Improving a nanobody against a Chryseobacterium T9SS sorting domain

A phenylalanine, flanked by a leucine and an aspartate along one β-strand, marks the site addressed here. It belongs to the target, a T9SS type A sorting domain-containing protein from an unclassified Chryseobacterium. All structures are computed, and every effect on binding is an estimate that no experiment has checked.

Target sequence: MYPNPTTADKKVTVLFDVKEKASNKGSVEVYDLTGKKVYAAELTNQTGFYRQDLNLSHLTSGNYMVKITFGGTSETKKLIVK

Starting nanobody: QVQLQESGGGLVQAGESLRLSCAASGGTLSSYFNGWFRQAPGKEREFVASISPSGNTTYAMDFVKGRFTISRDNSKNTLYLQMNSLKPEDTAVYYCAASKGLFSIVTDDSFDYWGQGTQVTVSS

Predicted structure:
Amino acid sequence: MYPNPTTADKKVTVLFDVKEKASNKGSVEVYDLTGKKVYAAELTNQTGFYRQDLNLSHLTSGNYMVKITFGGTSETKKLIVK
Amino acid sequence: QVQLQESGGGLVQAGESLRLSCAASGGTLSSYFNGWFRQAPGKEREFVASISPSGNTTYAMDFVKGRFTISRDNSKNTLYLQMNSLKPEDTAVYYCAASKGLFSIVTDDSFDYWGQGTQVTVSS
């Protein structure tokens, strides 16, 4: 189970679909409510469907924002860490 | 605004098979990440399986891998979950769900559209 809110193990799975190749690799970033980056990982720049597991065990419970960036375009979703 | 309606649940014996359907209207499933979740009595809702917007790639949790298959028929705008070798621990309300955007966090809070659920009961 990969909740949002997270489980006690604070592991989160992100699924993403890269529809077109970009010149630079993408990224996944997690920010706290003050805007501080508390997690980051590099993603592929190739097309395909990918799974990225985030280990957020170092984060305290609370609300966070997950930002995914590809090819200069980004999208953000709320994440609740329990 | 996509609307989702599950069907195909019921009572079956352990070892039997069941196919769940999820008909969509008001939007096209292939524009979304689609998934199946389930909620057993007294437990939190848990992710079961997902299919990419293109339909080319599927992902299923280890506890159902090899037994459950997610699929989609775009001409009918319908998502399916084929459940084989059913066990009593598979007893739950099963929900279909859809998520917009470039990515999906595989949790119930990240999916935007939900069906009402269909009960699956597996007796020993």
């Amino acid at each position: 189970m990969y909740p949002n809110p997270t489980t006690a193990d604070k592991k989160v799975t992100v699924l993403f679909d890269v529809k077109e190749k970009a010149s630079n690799k993408g990224s996944v970033e997690v920010y706290d409510l003050t805007g501080k980056k508390v997690y980051a990982a590099e993603l592929t720049n190739q097309t395909g469907f990918y799974r990225q597991d985030l280990n957020l065990s170092h984060l305290t419970s609370g609300n966070y924002m997950v930002k995914i960036t590809f090819g200069g375009t980004s999208e953000t979703k709320k994440l609740i860490v329990k | 605004q996509v609307q989702l309606q599950e069907s195909g649940g019921g009572l079956v014996q352990a070892g039997e098979s069941l196919r769940l359907s999820c008909a969509a209207s008001g939007g096209t499933l292939s524009s979304y990440f689609n998934g199946w979740f389930r909620q057993a009595p007294g437990k939190e809702r848990e992710f079961v399986a997902s299919i990419s917007p293109s339909g080319n790639t599927t992902y299923a949790m280890d506890f159902v891998k090899g037994r459950f298959t997610i699929s989609r028929d775009n001409s009918k705008n319908t998502l399916y979950l084929q459940m084989n070798s059913l066990k009593p621990e598979d007893t739950a309300v099963y929900y279909c769900a859809a998520s917009k955007g470039l990515f999906s966090i595989v949790t119930d809070d990240s999916f935007d559209y939900w069906g009402q659920g269909t009960q699956v009961t597996v007796s020993s």

Residues are numbered sequentially along each chain, without an antibody numbering scheme. In the starting model, the nanobody's CDR3 forms backbone hydrogen bonds with target T13 and L15, beside that phenylalanine, F16. CDR1 and CDR2 lie against target L15, F16, D17, F49 and R51, and framework residue E44 forms a salt bridge with target K82. Each candidate changes the nanobody and is compared with the current lead, initially the starting design.

1. The first candidate combines F103L and S110G in CDR3. F103 packs against target V14, F16, I68, E75 and K77, while S110 only grazes K77. The variant's predicted affinity decreases. It has no reliable modeled pose, so its contacts cannot be read. Leucine may fill the space less well than a ring, but glycine could also loosen the loop. The starting design stays.

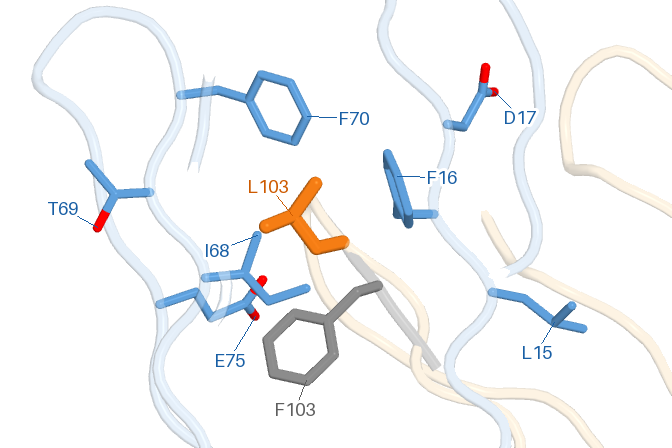
F103L, overlaid on the earlier design's pose near target F16, I68 and E75, with the old side chain gray, the new one orange and target residues blue. The close-ups each come from a single predicted structure, whose polar contacts are dashed; the text follows the consensus of the predictions, so the two can differ.

2. Y59N changes a CDR2 tyrosine that rests against target L15 and R51. It makes predicted binding weaker, and the model finds no convincing placement. Asparagine is probably too short and polar to replace a ring lying across a leucine and an arginine. The change is dropped.

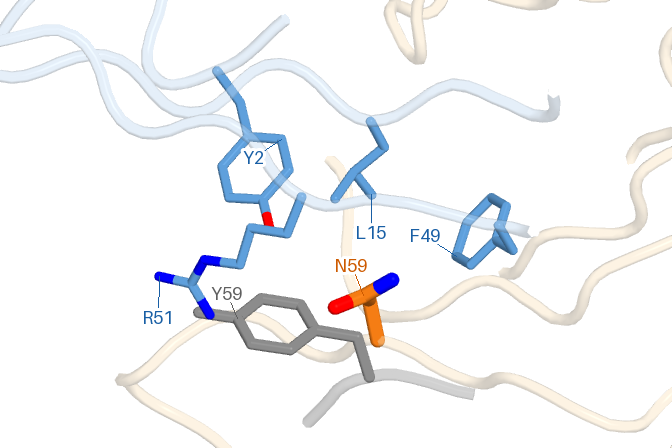
Y59N with target L15, F49 and R51.

3. Next come I105Y and S110A in CDR3. I105 contacts target V66, and S110 sits at the fringe of K77. The computed verdict is a loss. Again the pose is uncertain. A bulky tyrosine may not fit where isoleucine meets valine, although the alanine could contribute too. Neither change is kept.

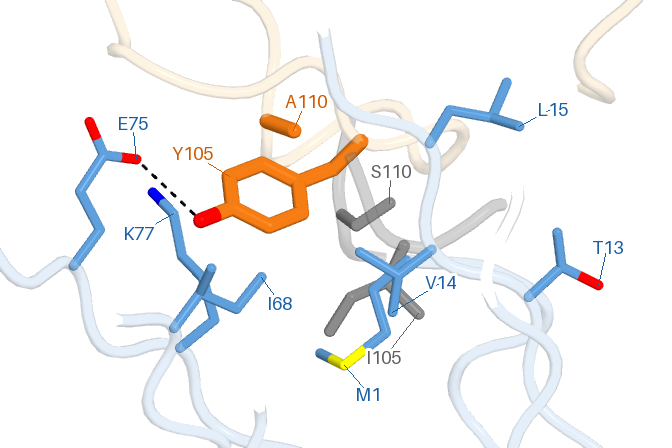
I105Y and S110A with target T13, V14, I68 and K77.

4. In CDR3, L102 packs against target E75 and hydrogen-bonds to it through the backbone, while T107 touches target N4. Consider L102Q with T107L, a pair predicted to leave binding about the same. Q102 retains both E75 contacts and adds a backbone hydrogen bond to target D17, and L107 contacts target V12 instead of N4. Either both changes are tolerated or their effects cancel. The current lead stands.

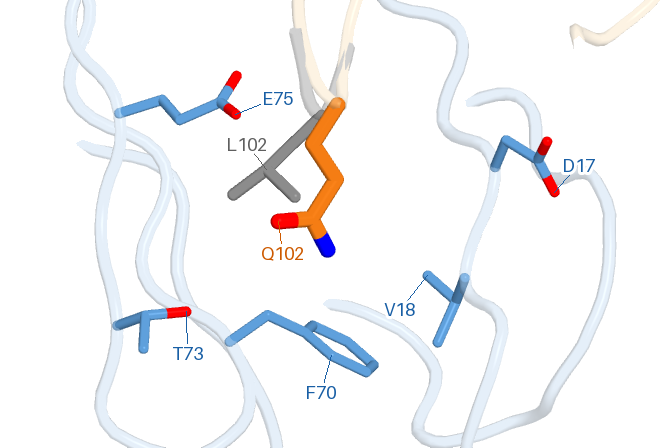
L102Q with target D17, F70 and E75.

5. This candidate pairs S54E in CDR2 with F103L. S54 brushes target D17, and F103 sits among target V14, F16, I68, E75 and K77. If both changes are made, binding is expected to be poorer. No dependable pose emerges. Both F103L candidates so far have lost ground, which casts suspicion on the leucine, but a glutamate near D17 could also be repelled. Both changes are discarded.

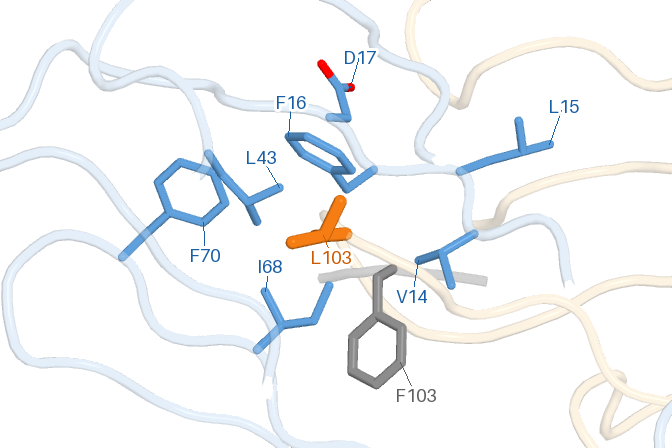
F103L, overlaid on the earlier design's pose, with target V14, F16 and I68.

6. T58D changes a CDR2 residue with no consistent target contact, and D109E lengthens a CDR3 residue that just reaches target I80. The variant's predicted affinity increases. D58 packs against target L15 and forms a salt bridge with R51. E109 lies along target K78, L79 and I80 and hydrogen-bonds to the I80 backbone. Nearby, nanobody S52 and L102 gain hydrogen bonds to target D17, N56 replaces T57 against target F49, and Y59 leaves target R51. Charge pairing and the extra reach of glutamate are both plausible causes. This becomes the current lead.

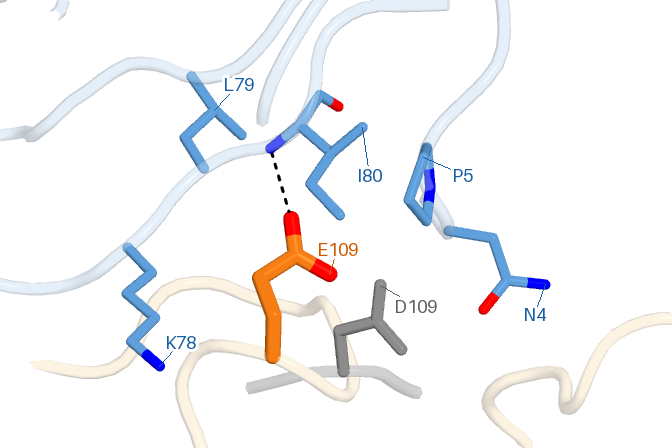
D109E with target K78, L79 and I80.

7. T57P alters a CDR2 residue that now only skims target F49. S104V alters a CDR3 residue whose backbone pairs with that of target L15. Together they make predicted binding much stronger. V104 keeps the backbone bond and adds packing against L15, and nanobody I105 trades target K77 for L79. P57 still hardly meets F49. Valine suits strand-like backbones and offers a nonpolar surface, while proline may stiffen CDR2, so the credit cannot be divided. Both changes enter the current lead.

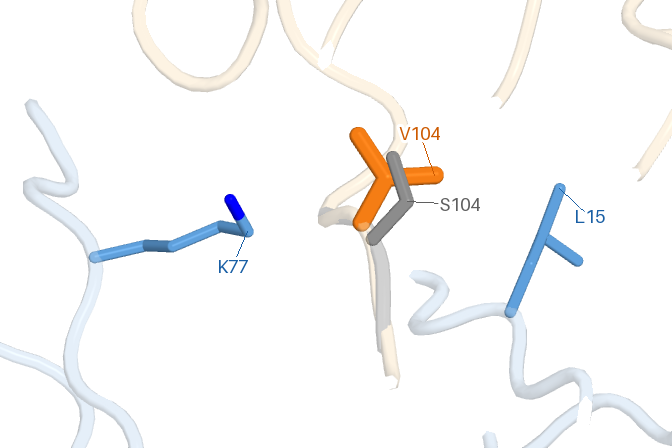
S104V with target L15 and K77.

8. F103L and V104G change neighboring CDR3 residues. F103 contacts target V14, F16, I68, E75 and K77, and V104 both packs and hydrogen-bonds with target L15. The modeled verdict is a large loss, with no trustworthy pose. Removing the ring and the valine together probably strips away packing and leaves this stretch too flexible to pair with the target strand. The current lead is unchanged.

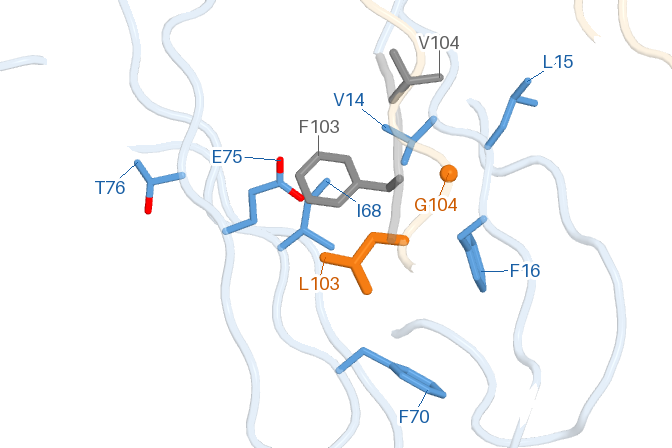
F103L and V104G with target V14, L15, F16 and I68.

9. In CDR2, S54 now hydrogen-bonds to target D17 through both backbone and side chain, while S110 in CDR3 lightly touches target K77 and K78. Consider S54M with S110A, which tends to worsen predicted binding. M54 keeps the backbone bond and packs against target D17 and G48, but cannot supply the hydroxyl's bond. A110 remains marginal, and nanobody I105 loses target L79. The missing hydrogen bond is one possible cause. The pair is set aside.

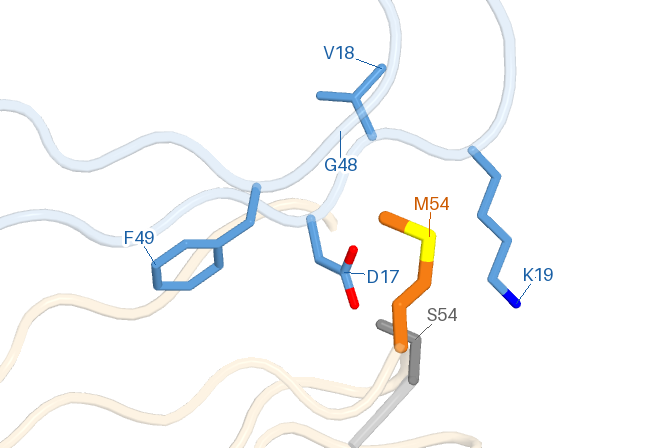
S54M with target D17, G48 and F49.

10. The next changes are F103I and I105A in CDR3. F103 occupies its site beside target V14, F16 and I68, and I105 contacts target V66 and L79. If both are made, binding is expected to be far poorer. I103 only grazes target V14, L15 and I68, and A105 scarcely reaches target T13 and V14. Nanobody L102 loses its packing on target E75, and E109 its hydrogen bond to I80. A new salt bridge from nanobody D112 to target K77 apparently cannot offset so much lost nonpolar contact. Neither change is retained.

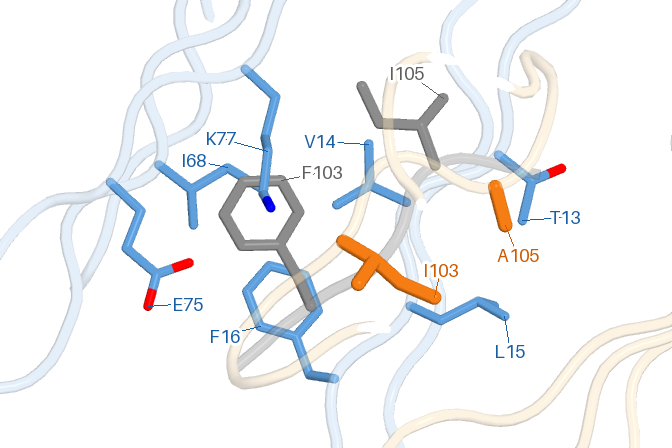
F103I and I105A with target V14, F16, I68 and K77.

11. D58T restores the original CDR2 threonine, replacing the aspartate that contacts target L15 and R51. It comes with F103I, at the ring that spans target V14, F16, I68, E75 and K77. The variant's predicted affinity falls sharply. T58 keeps L15 but has no salt bridge, and I103 misses V14 and K77. Nanobody I105 picks up K77, but V104 loses its packing on L15 and E109 its hydrogen bond to I80. Either change could be responsible, and the current lead stays.

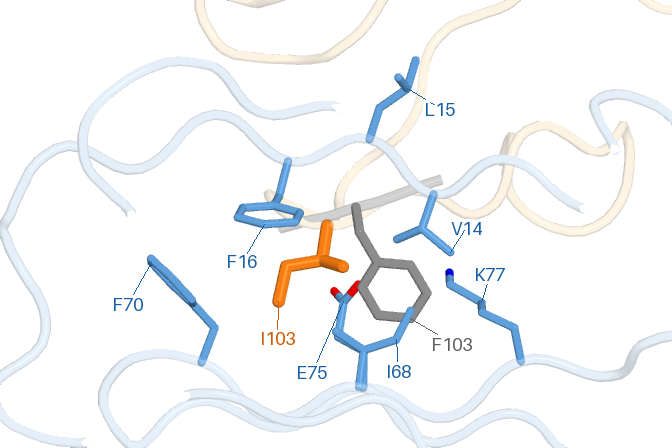
F103I with target V14, F16, I68 and K77.

12. L102F changes a CDR3 leucine that packs against target E75 and makes backbone hydrogen bonds to D17 and E75. It makes predicted binding much stronger. F102 keeps the D17 bond and packs against target F16, I68, F70 and E75, while nanobody I105 regains target K77. As the only change, it earns the credit. The ring probably reaches an aromatic, nonpolar patch that leucine leaves uncovered. This candidate is the new current lead.

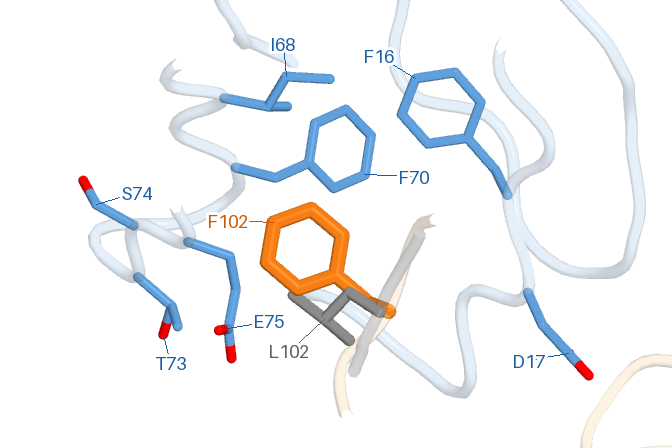
L102F with target F16, I68, F70 and E75.

13. S50G removes a CDR2 side chain that just brushes target L15, and F102G removes the CDR3 ring lying against target F16, I68, F70 and E75. The computed verdict is a heavy loss. G50 has no stable contact, and G102 makes only a backbone hydrogen bond to E75. Nanobody F33, S52 and P53 all lose their packing on target D17. The missing ring is the likelier cause, though two glycines may also destabilize the binding surface. Both changes are rejected.

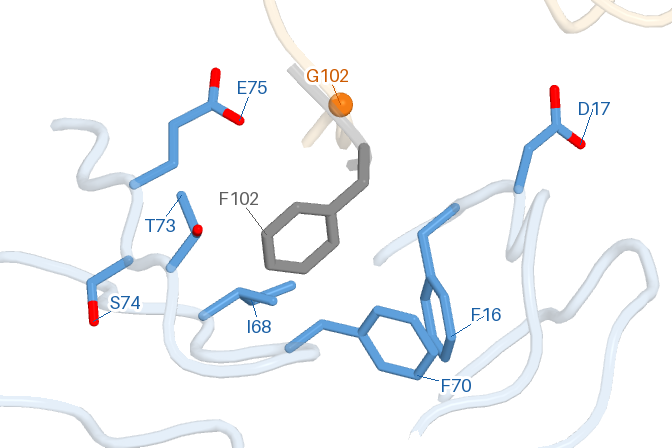
F102G with target F16, D17, I68 and F70.

14. S54 in CDR2 makes two hydrogen bonds to target D17, and F102 in CDR3 covers target F16, I68 and F70. Consider S54N with F102T, which tends to weaken modeled binding. N54 preserves both bonds and adds packing on D17. T102 hydrogen-bonds to target D17 and E75 but loses the ring's packing. This suggests that polar bonds do not replace nonpolar coverage at 102, although an effect of N54 is not excluded. The current lead holds.

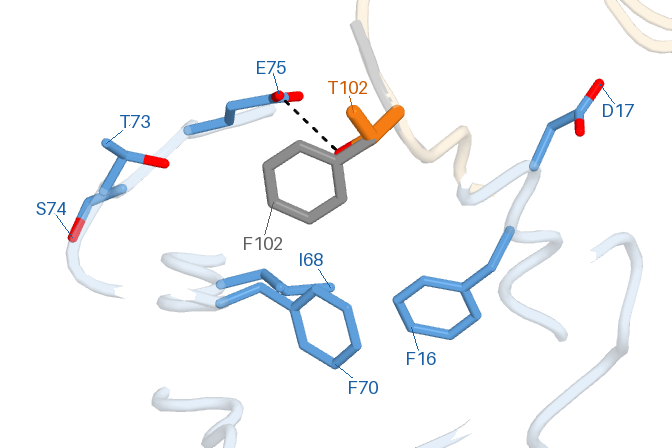
F102T with target F16, D17, F70 and E75.

15. N56T and D58M both fall in CDR2. N56 rests on target F49, and D58 contacts target L15 and pairs with R51. If these changes are made, binding is predicted to be poorer. T56 still meets F49, and M58 packs against L15 and R51 without a salt bridge. The lost charge pair is the most visible difference and a reasonable explanation, though it is not tested alone. The changes are not carried forward.

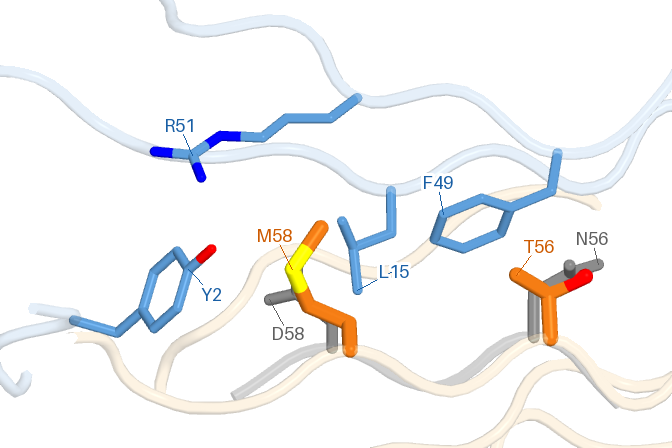
D58M and N56T with target L15, F49 and R51.

16. F103I is made alone, replacing the CDR3 ring that contacts target V14, F16, I68, E75 and K77. The variant's predicted affinity drops steeply. I103 touches F16, I68 and F70 but loses V14, E75 and K77. Nanobody S99 and K100 lose their hydrogen bonds to target K77, and F102 gains target V18 but loses I68. A branched aliphatic side chain apparently cannot fill the ring's space or hold the surrounding loop in register. The current lead is kept.

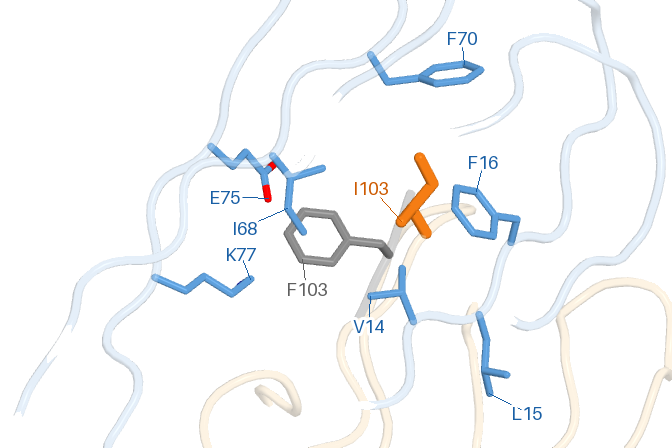
F103I with target V14, F16, I68, F70 and K77.

The best design overall is candidate 12, carrying T57P, T58D, L102F, S104V and D109E. It has a confidently modeled interface and is predicted to bind far better than the starting nanobody.

Final sequence: QVQLQESGGGLVQAGESLRLSCAASGGTLSSYFNGWFRQAPGKEREFVASISPSGNPDYAMDFVKGRFTISRDNSKNTLYLQMNSLKPEDTAVYYCAASKGFFVIVTDESFDYWGQGTQVTVSS

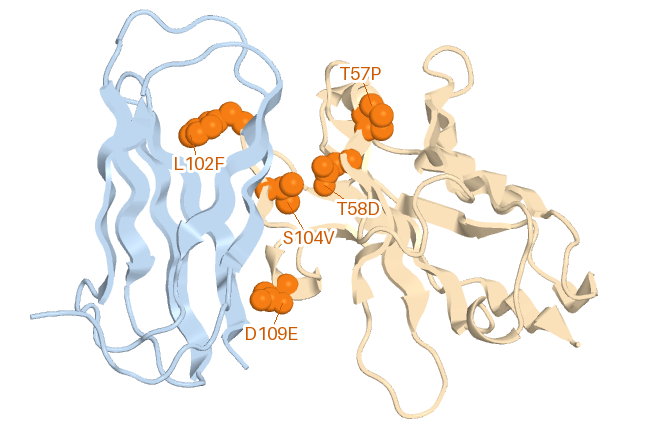
The final complex, with the target pale blue, the nanobody pale orange and side chains that differ from the start as orange spheres.

The predictions favor, above all, phenylalanines at nanobody positions 102 and 103, covering target V14, F16, I68 and F70. These two positions have the clearest support from single changes. Beside them, the models favor valine at 104 against target L15, isoleucine at 105 against target V66 and L79, and intact backbone pairing with target T13, L15 and D17.

Around this core, the favored residues are aspartate at 58 for target R51, glutamate at 109 for the backbone of target I80, and a hydrogen-bonding serine at 54 for target D17. These, like proline at 57 and the choices at 104 and 105, rest on paired changes and are less certain. Tyrosine is preferred to asparagine at 59, as tested in the starting design. The predictions argue against shrinking either CDR3 ring, introducing glycine into that stretch, or giving up nonpolar packing there for extra polar contacts.